Q: What surface of the target does this binder cover? The target is an Ig-like domain-containing protein from Alphaproteobacteria, and the binder is a helical minibinder of 82 residues.

Target sequence: MNPPETPNVLTEVALKQRLETGSKLIITCNVSPTRKASSWFGVWTMHAEHSDGTTQMLVTARSRMAGEISIREFKTVTGIVSFLTDCGFTKISFPVVEGDTVRLPLDT

Starting binder: DKEIEKEFNLFDDDTQQVFRELAKEFRRIIREIKKKGSGKKGREEASQKISKAIEELRPFLNEEEFALLVKIGESEMRKGFQ

Here is the predicted structure of the unmutated complex.
Amino acid sequence: MNPPETPNVLTEVALKQRLETGSKLIITCNVSPTRKASSWFGVWTMHAEHSDGTTQMLVTARSRMAGEISIREFKTVTGIVSFLTDCGFTKISFPVVEGDTVRLPLDT
Amino acid sequence: DKEIEKEFNLFDDDTQQVFRELAKEFRRIIREIKKKGSGKKGREEASQKISKAIEELRPFLNEEEFALLVKIGESEMRKGFQ
Repeated sequence: MNPPETPNVLTEVALKQRLETGSKLIITCNVSPTRKASSWFGVWTMHAEHSDGTTQMLVTARSRMAGEISIREFKTVTGIVSFLTDCGFTKISFPVVEGDTVRLPLDT
Repeated sequence: DKEIEKEFNLFDDDTQQVFRELAKEFRRIIREIKKKGSGKKGREEASQKISKAIEELRPFLNEEEFALLVKIGESEMRKGFQ
């Protein structure tokens, strides 16, 4: 797949808009967190699951190369909590076992 | 350092904050060692502790992030032990 004009990725602004219209946020643990220094370090990624069954990966446009898009990786528990609260979630869960996923919002 | 700052600014805000917290940790390590009487032995001890902390983070960092963290560690050592 060449230049990412494709619908398989979205940025933070687009993600927040899609979440307000019923899309779900899927959080994946890629590296289980461990405590280093005064923080819990791990690796998480996120993607949106839309009501039509399609998915889009959360990316950032802030790459080392101009115009490069990269998958947004969260490295700390604080970073995850900050991002989720900014998205408007009031109850959150996220996976801590490598390979596990959590879907938000949580079911009632 | 201007080169470090340019590379730093290419990362997202969450990653930038991680680097800021780690730079603060490196400065704390240096301060604690200088309180013991720094000398040449103190500089070597600080270098070893910072290198170990950086290596322990390797599983969480990609190549570009790790390279920048090494540069940050070297910069903090230069500033702390002029």

A: It covers strands and loops where the target's hydrophobic Val31, Phe41 and Val43 lie alongside the positively charged Lys36, Arg62, Arg72 and Lys75. All structures and binding effects here come from computation, not measurement.

Q: What happens in the first round, with the binder's loop mutations Phe11 to Arg and Asn62 to Leu?

A: The variant ranks worse, so the start remains the parent sequence, the best so far and the basis for the next round. Phe11 originally rests against target Arg64, and Asn62 grazes target Lys75. Charge repulsion is plausible, but the variant has no reliable pose to show it.

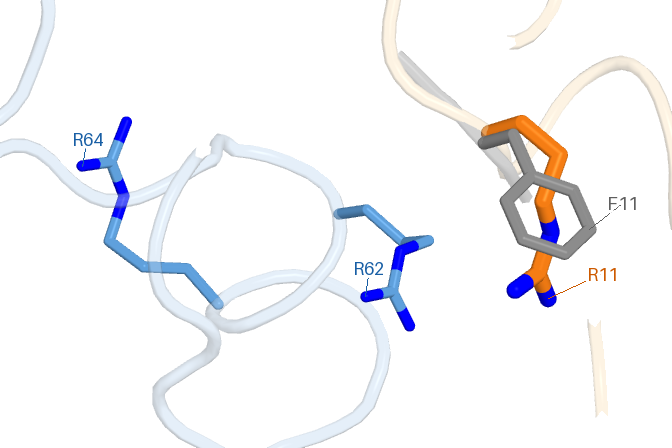
Binder Phe11 to Arg near target Arg62 and Arg64, with the old side chain gray, the new one orange and target residues blue. Each close-up shows one of several predicted models, with close polar atoms joined by dashes; some don't hold up in repeat predictions, and the text doesn't count them.

Q: And Phe11 to Leu with Phe60 to Trp, in helix 3?

A: This pair is predicted to diminish binding. Leu11 loses the contact with target Arg64. Trp60 keeps most of phenylalanine's contacts but trades target Phe41 for Lys36, so the larger ring may fit this patch less well.

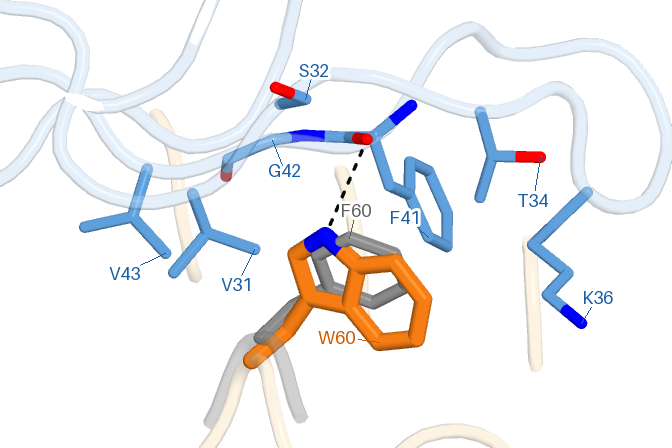
Binder Phe60 to Trp among target Val31, Lys36, Phe41 and Val43.

Q: What about Phe11 to Tyr with Leu22 to Met, in helix 2?

A: The design ranks better, and both mutations enter the parent sequence. Tyr11 lies against target Arg62 instead of Arg64. Flexible Met22 settles onto target Phe41, which leucine hardly reaches. Either change could be responsible.

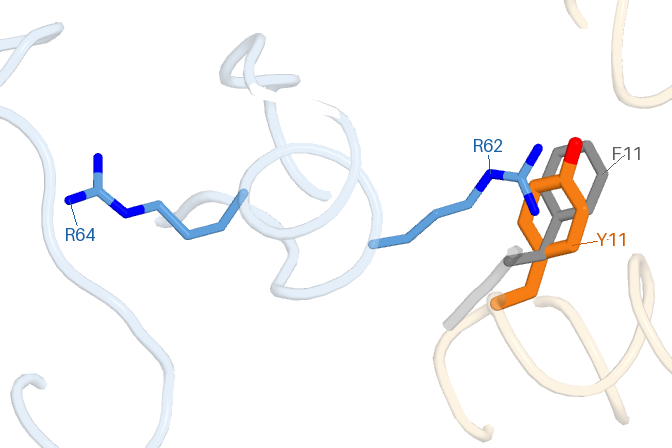
Binder Phe11 to Tyr beside target Arg62 and Arg64.

Q: How does Val18 to Glu, also in helix 2, fare?

A: The modelled interaction gets weaker. Valine sits against target Phe41 and Lys75; glutamate leaves Phe41 and hydrogen-bonds to the Lys75 backbone. The binder shifts, and its Glu64 loses a salt bridge to target Arg62. The new bond apparently cannot make up for lost hydrophobic packing.

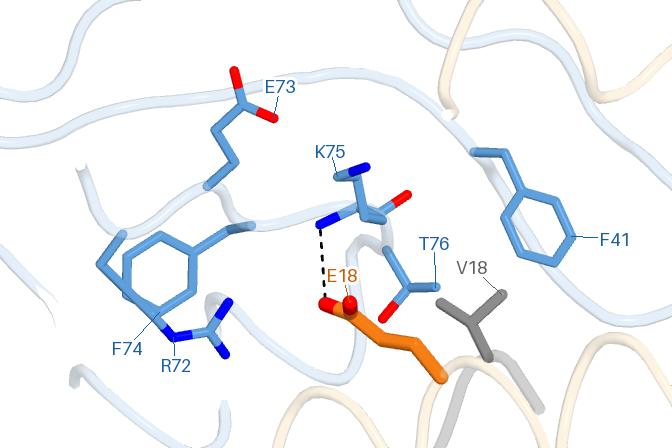
Binder Val18 to Glu with target Phe41, Lys75 and Thr76.

Q: What does the loop mutation Asp12 to Glu do?

A: It is predicted to boost binding and joins the parent sequence. Aspartate pairs with target Arg72, whereas glutamate forms a salt bridge with target Arg62 and a hydrogen bond with Thr60. Its extra carbon probably supplies the reach.

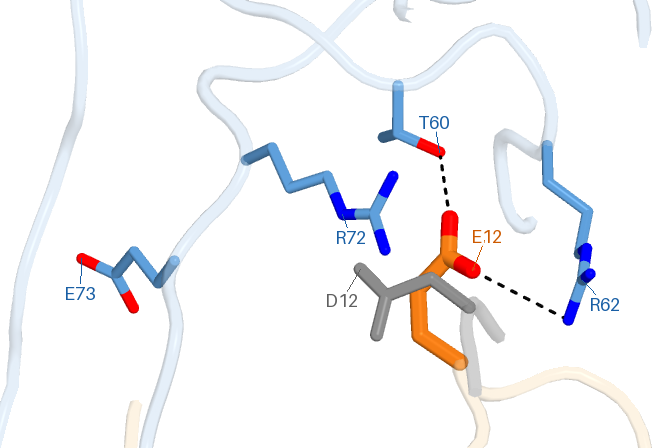
Binder Asp12 to Glu near target Thr60, Arg62 and Arg72.

Q: And Glu21 to Val in helix 2, together with Leu57 to Met in helix 3?

A: The pair is superior by the score, and both are carried forward. Val21 gives up a hydrogen bond to target Ser38 but adds packing against Ala37 and Ser39 while staying on Phe41. Met57 meets target Lys36 and Phe41, as leucine does. A more nonpolar cover for that ring may help, though neither mutation is tested alone.

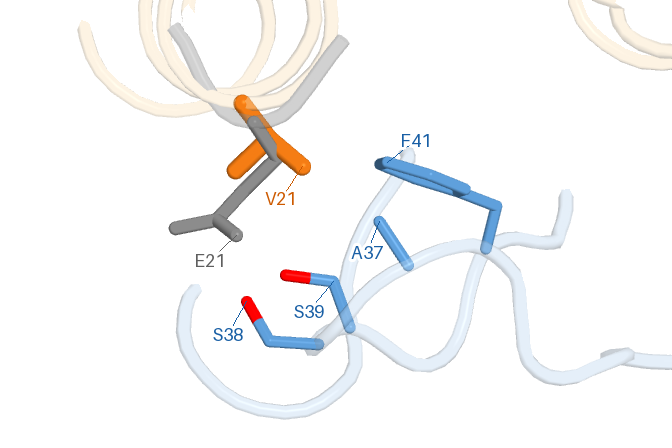
Binder Glu21 to Val beside target Ala37, Ser38, Ser39 and Phe41.

Q: What if this parent sequence takes Glu12 to Asp?

A: It ranks about the same, and Glu12 stays. Aspartate only skims target Thr60, Arg72 and Glu73, and binder Asp14 loses its hold on target Gly79. The contacts don't explain why the shorter side chain makes so little difference now.

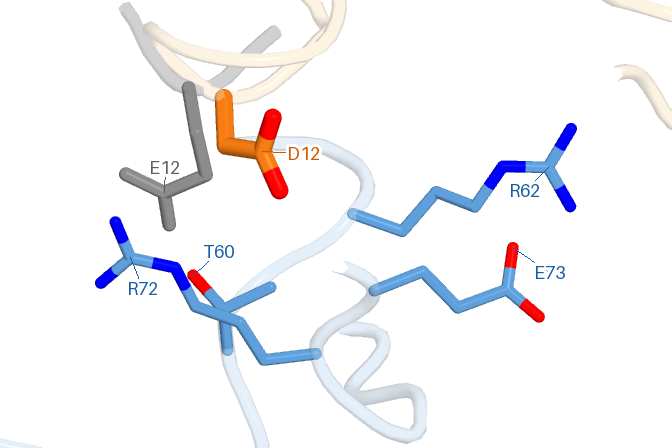
Binder Glu12 to Asp with target Thr60, Arg62, Arg72 and Glu73.

Q: How about Tyr11 to Gln and Phe60 to Met?

A: The result ranks far worse. Gln11 loses tyrosine's backbone hydrogen bond to target Arg62, and Met60 no longer reaches target Val31. Binder Glu12 and Asp14 also lose hydrogen bonds. A slim methionine may fill the hydrophobic patch less well than a ring.

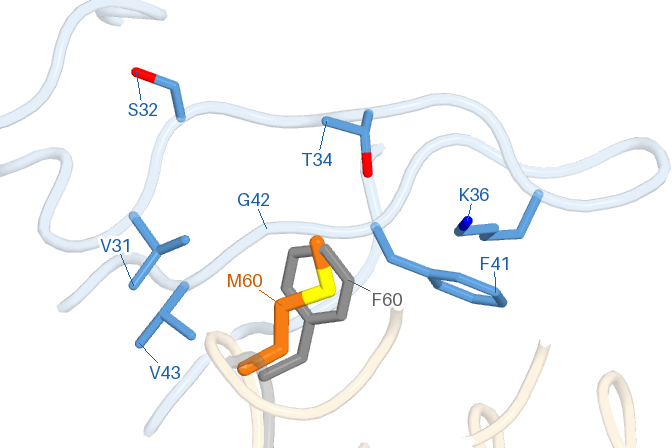
Binder Phe60 to Met among target Val31, Phe41, Gly42 and Val43.

Q: What comes of Tyr11 to Phe with Glu12 to Arg?

A: Predicted binding diminishes. Phe11 finds no lasting partner. Arg12 pairs with the target's own Glu12, but gives up the salt bridge to target Arg62 and brings a positive charge close to Arg72, which is probably unfavorable.

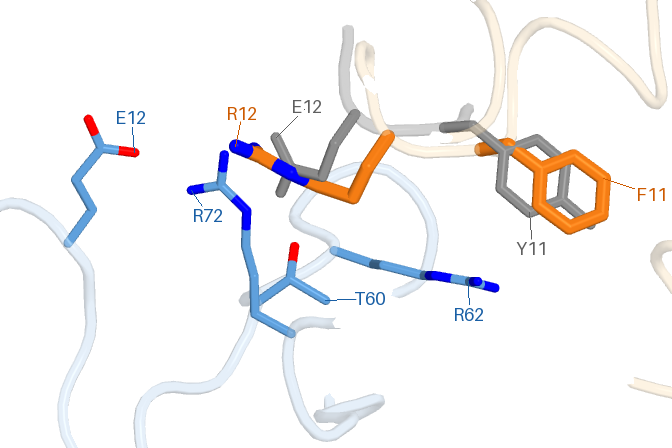
Binder Glu12 to Arg and Tyr11 to Phe near target Glu12, Thr60, Arg62 and Arg72.

Q: And Tyr11 to Glu with Glu56 to Gln, in helix 3?

A: That variant is inferior by the score. Glu11 touches target Ala61 instead of bonding to Arg62, and neutral Gln56 cannot keep the salt bridge to target Lys36. Binder Glu12 also loses its bonds to target Thr60 and Arg62, so there are several possible causes.

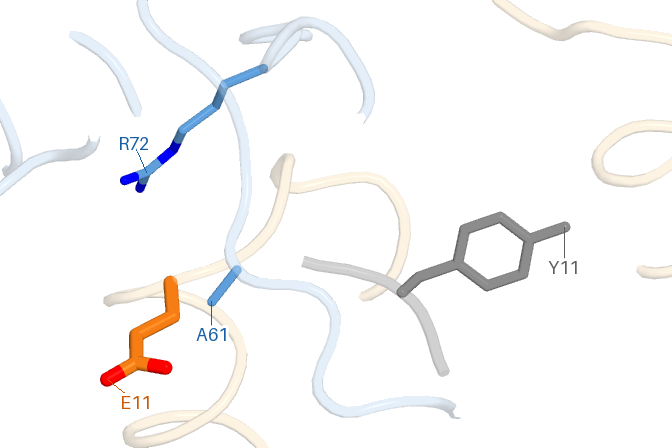
Binder Tyr11 to Glu near target Ala61 and Arg72, with the old binder overlaid on the new pose.

Q: What about Pro59 to Leu in helix 3 and Glu65 to Lys in helix 4?

A: The modelled interaction gets much weaker. In the parent sequence, Pro59 brushes target Val31 and Val43, while Glu65 pairs with target Lys75 despite lying near Glu73. A lysine there might repel Lys75, but the variant cannot be placed with confidence.

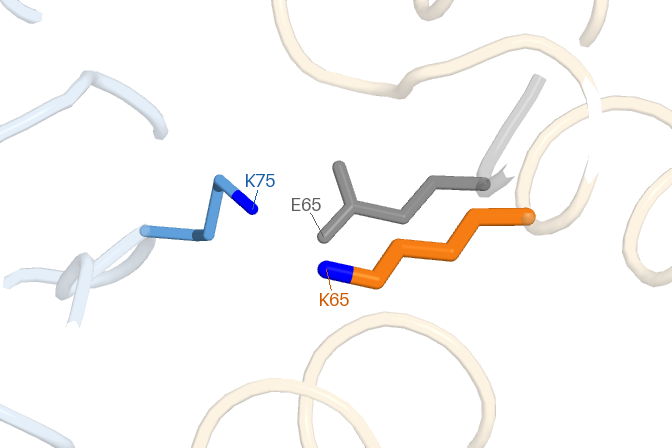
Binder Glu65 to Lys beside target Lys75.

Q: How do Met57 to Val and Glu65 to Gly fare?

A: Together they rank far worse. The shorter Val57 leaves target Phe41 and scarcely meets Lys36, and glycine has no side chain to pair with target Lys75. The binder shifts, and its Glu12 and Asp14 lose polar contacts. Glycine may also loosen helix 4.

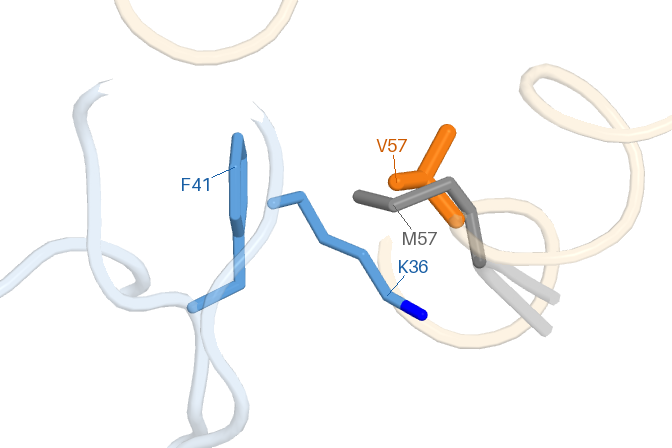
Binder Met57 to Val with target Lys36 and Phe41.

Q: And a round combining Val18 to Trp with Phe60 to Met?

A: It is predicted to diminish binding sharply. Trp18 keeps target Phe41 but loses Lys75, and Met60 again misses target Val31. Binder Glu25 also comes away from target Ala37. Both variants with Met60 fall far behind, although each carries a second mutation.

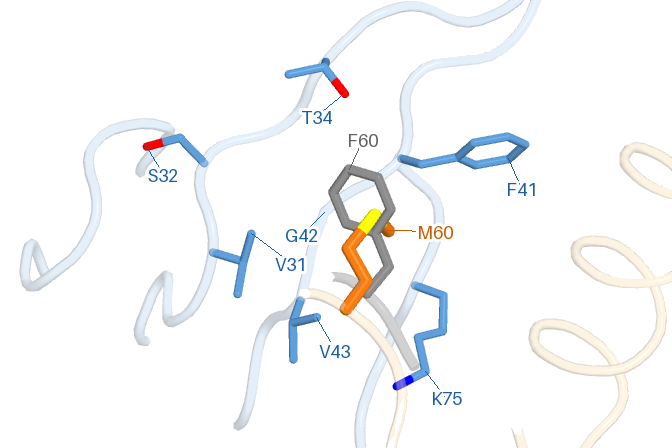
Binder Phe60 to Met near target Val31, Phe41, Val43 and Lys75.

Q: What happens with Glu12 to Lys and Glu56 to Lys?

A: The design is far inferior by the score. The glutamates form salt bridges with target Arg62 and Lys36, respectively, so reversing both charges probably turns attraction into repulsion. No dependable pose emerges to reveal new contacts.

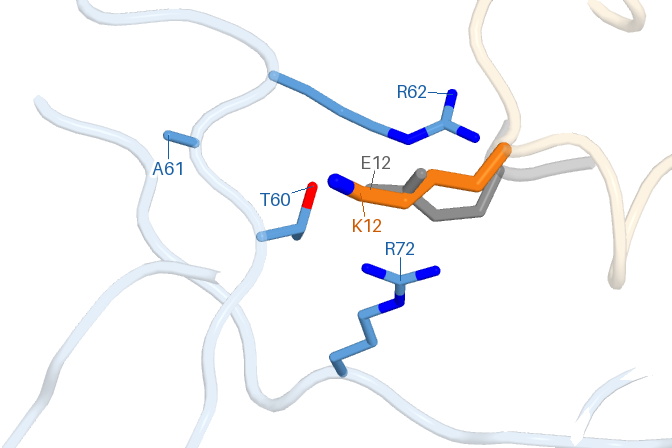
Binder Glu12 to Lys near target Thr60, Arg62 and Arg72, with the variant overlaid on the earlier pose.

Q: What about Asp14 to Gln and Met22 to Val, both in helix 2?

A: They rank worse. Asp14 hydrogen-bonds to the backbone of target Lys75, Thr76 and Gly79; of those bonds, glutamine keeps only the one to Gly79. Val22 nearly loses touch with target Phe41. Either looser fit could account for the decline.

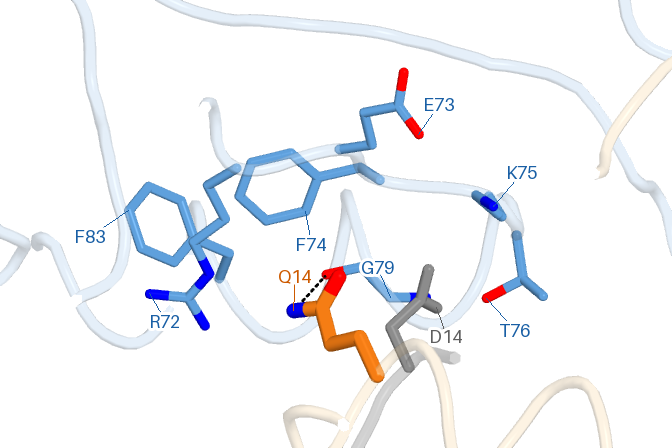
Binder Asp14 to Gln beside target Phe74, Lys75, Thr76 and Gly79.

Q: And Tyr11 to Phe with Pro59 to Ile?

A: Predicted binding is essentially unchanged, and the parent sequence stands. Phe11 loses the backbone bond to target Arg62, while Ile59 sits more snugly on target Val31 than proline does. The effects may cancel, or both may be small.

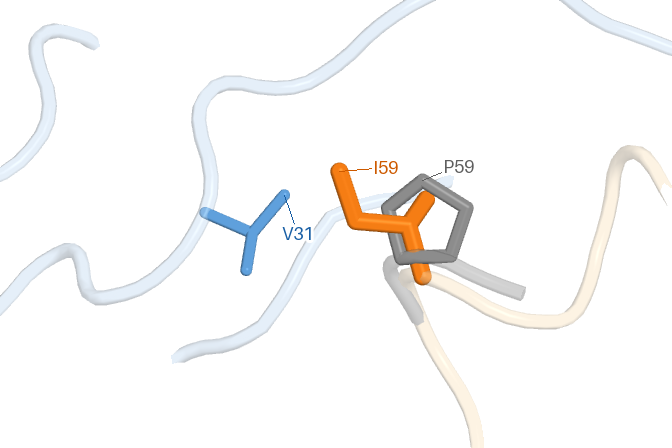
Binder Pro59 to Ile next to target Val31.

Q: How about Leu10 to Gln, in helix 1, with Pro59 to Phe?

A: Here the modelled interaction gets weaker. Gln10 makes a backbone hydrogen bond to target Arg62, which leucine merely grazes, but binder Glu12 loses its salt bridge to that arginine. Despite its size, Phe59 engages target Val31 and Val43 as faintly as proline. The contacts single out no clear cause.

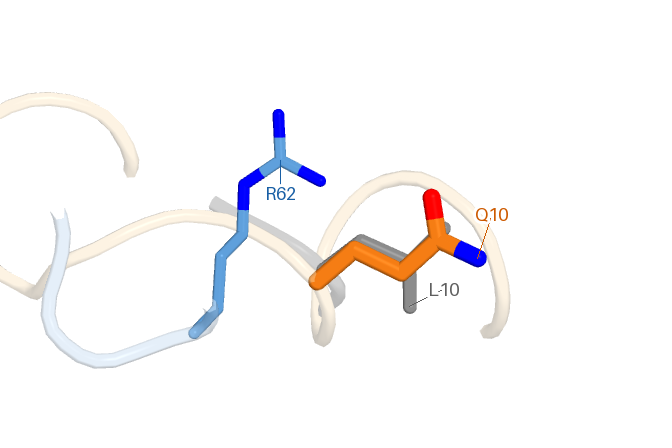
Binder Leu10 to Gln beside target Arg62.

Q: What do Glu12 to Val and Val21 to Ala do?

A: The variant ranks level with the parent sequence and is not adopted. Val12 still lies against target Thr60 and Arg72, without glutamate's polar bonds, and Ala21 largely withdraws from target Ala37, Ser39 and Phe41. Why these losses are tolerated is unclear from the contacts.

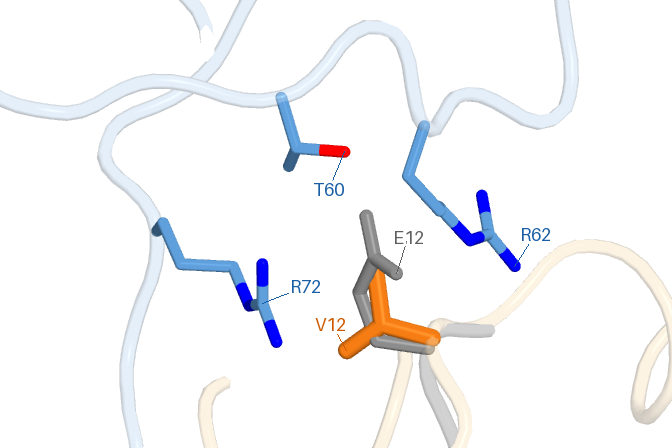
Binder Glu12 to Val among target Thr60, Arg62 and Arg72.

Q: Which design is best overall?

A: The one carrying Phe11 to Tyr, Asp12 to Glu, Glu21 to Val, Leu22 to Met and Leu57 to Met. It ranks far better than the start, and its interface is predicted with confidence.

Its sequence: DKEIEKEFNLYEDDTQQVFRVMAKEFRRIIREIKKKGSGKKGREEASQKISKAIEEMRPFLNEEEFALLVKIGESEMRKGFQ

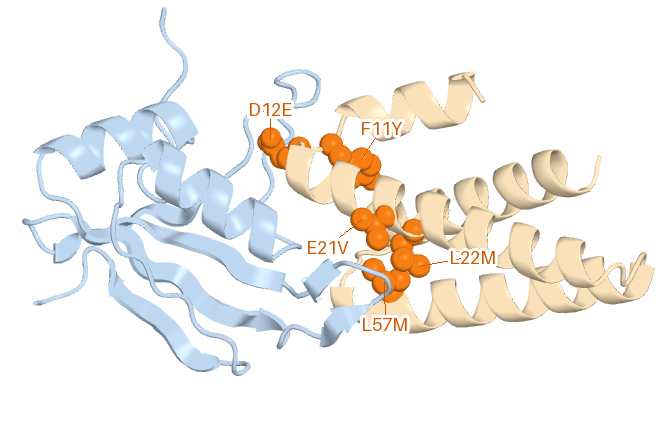
The whole final complex, with the target pale blue, the binder pale orange and side chains that differ from the start as orange spheres.

Q: So what does this target want from a binder?

A: The predictions favor a hydrophobic cluster around target Phe41, made of binder Val18, Val21, Met22, Met57 and Phe60. Position 18 appears to suit a compact nonpolar side chain, positions 22 and 57 long flexible ones, and position 60 a phenylalanine spanning target Val31 and Phe41.

Around that cluster they favor acidic groups: binder Asp14 against the backbone of the target's Lys75 loop, Glu56 by target Lys36, Glu65 by target Lys75 and, less strictly, Glu12 by target Arg62. There is some latitude, since variants with phenylalanine at binder position 11, aspartate or valine at 12, alanine at 21 or isoleucine at 59 hold their rank.

Most mutations come in pairs, so individual roles remain inferences. With that caution, the predictions favor avoiding positive charges at binder positions 11, 12, 56 and 65, glutamate or tryptophan at 18, short side chains at 22 and 57, and methionine or tryptophan in place of Phe60.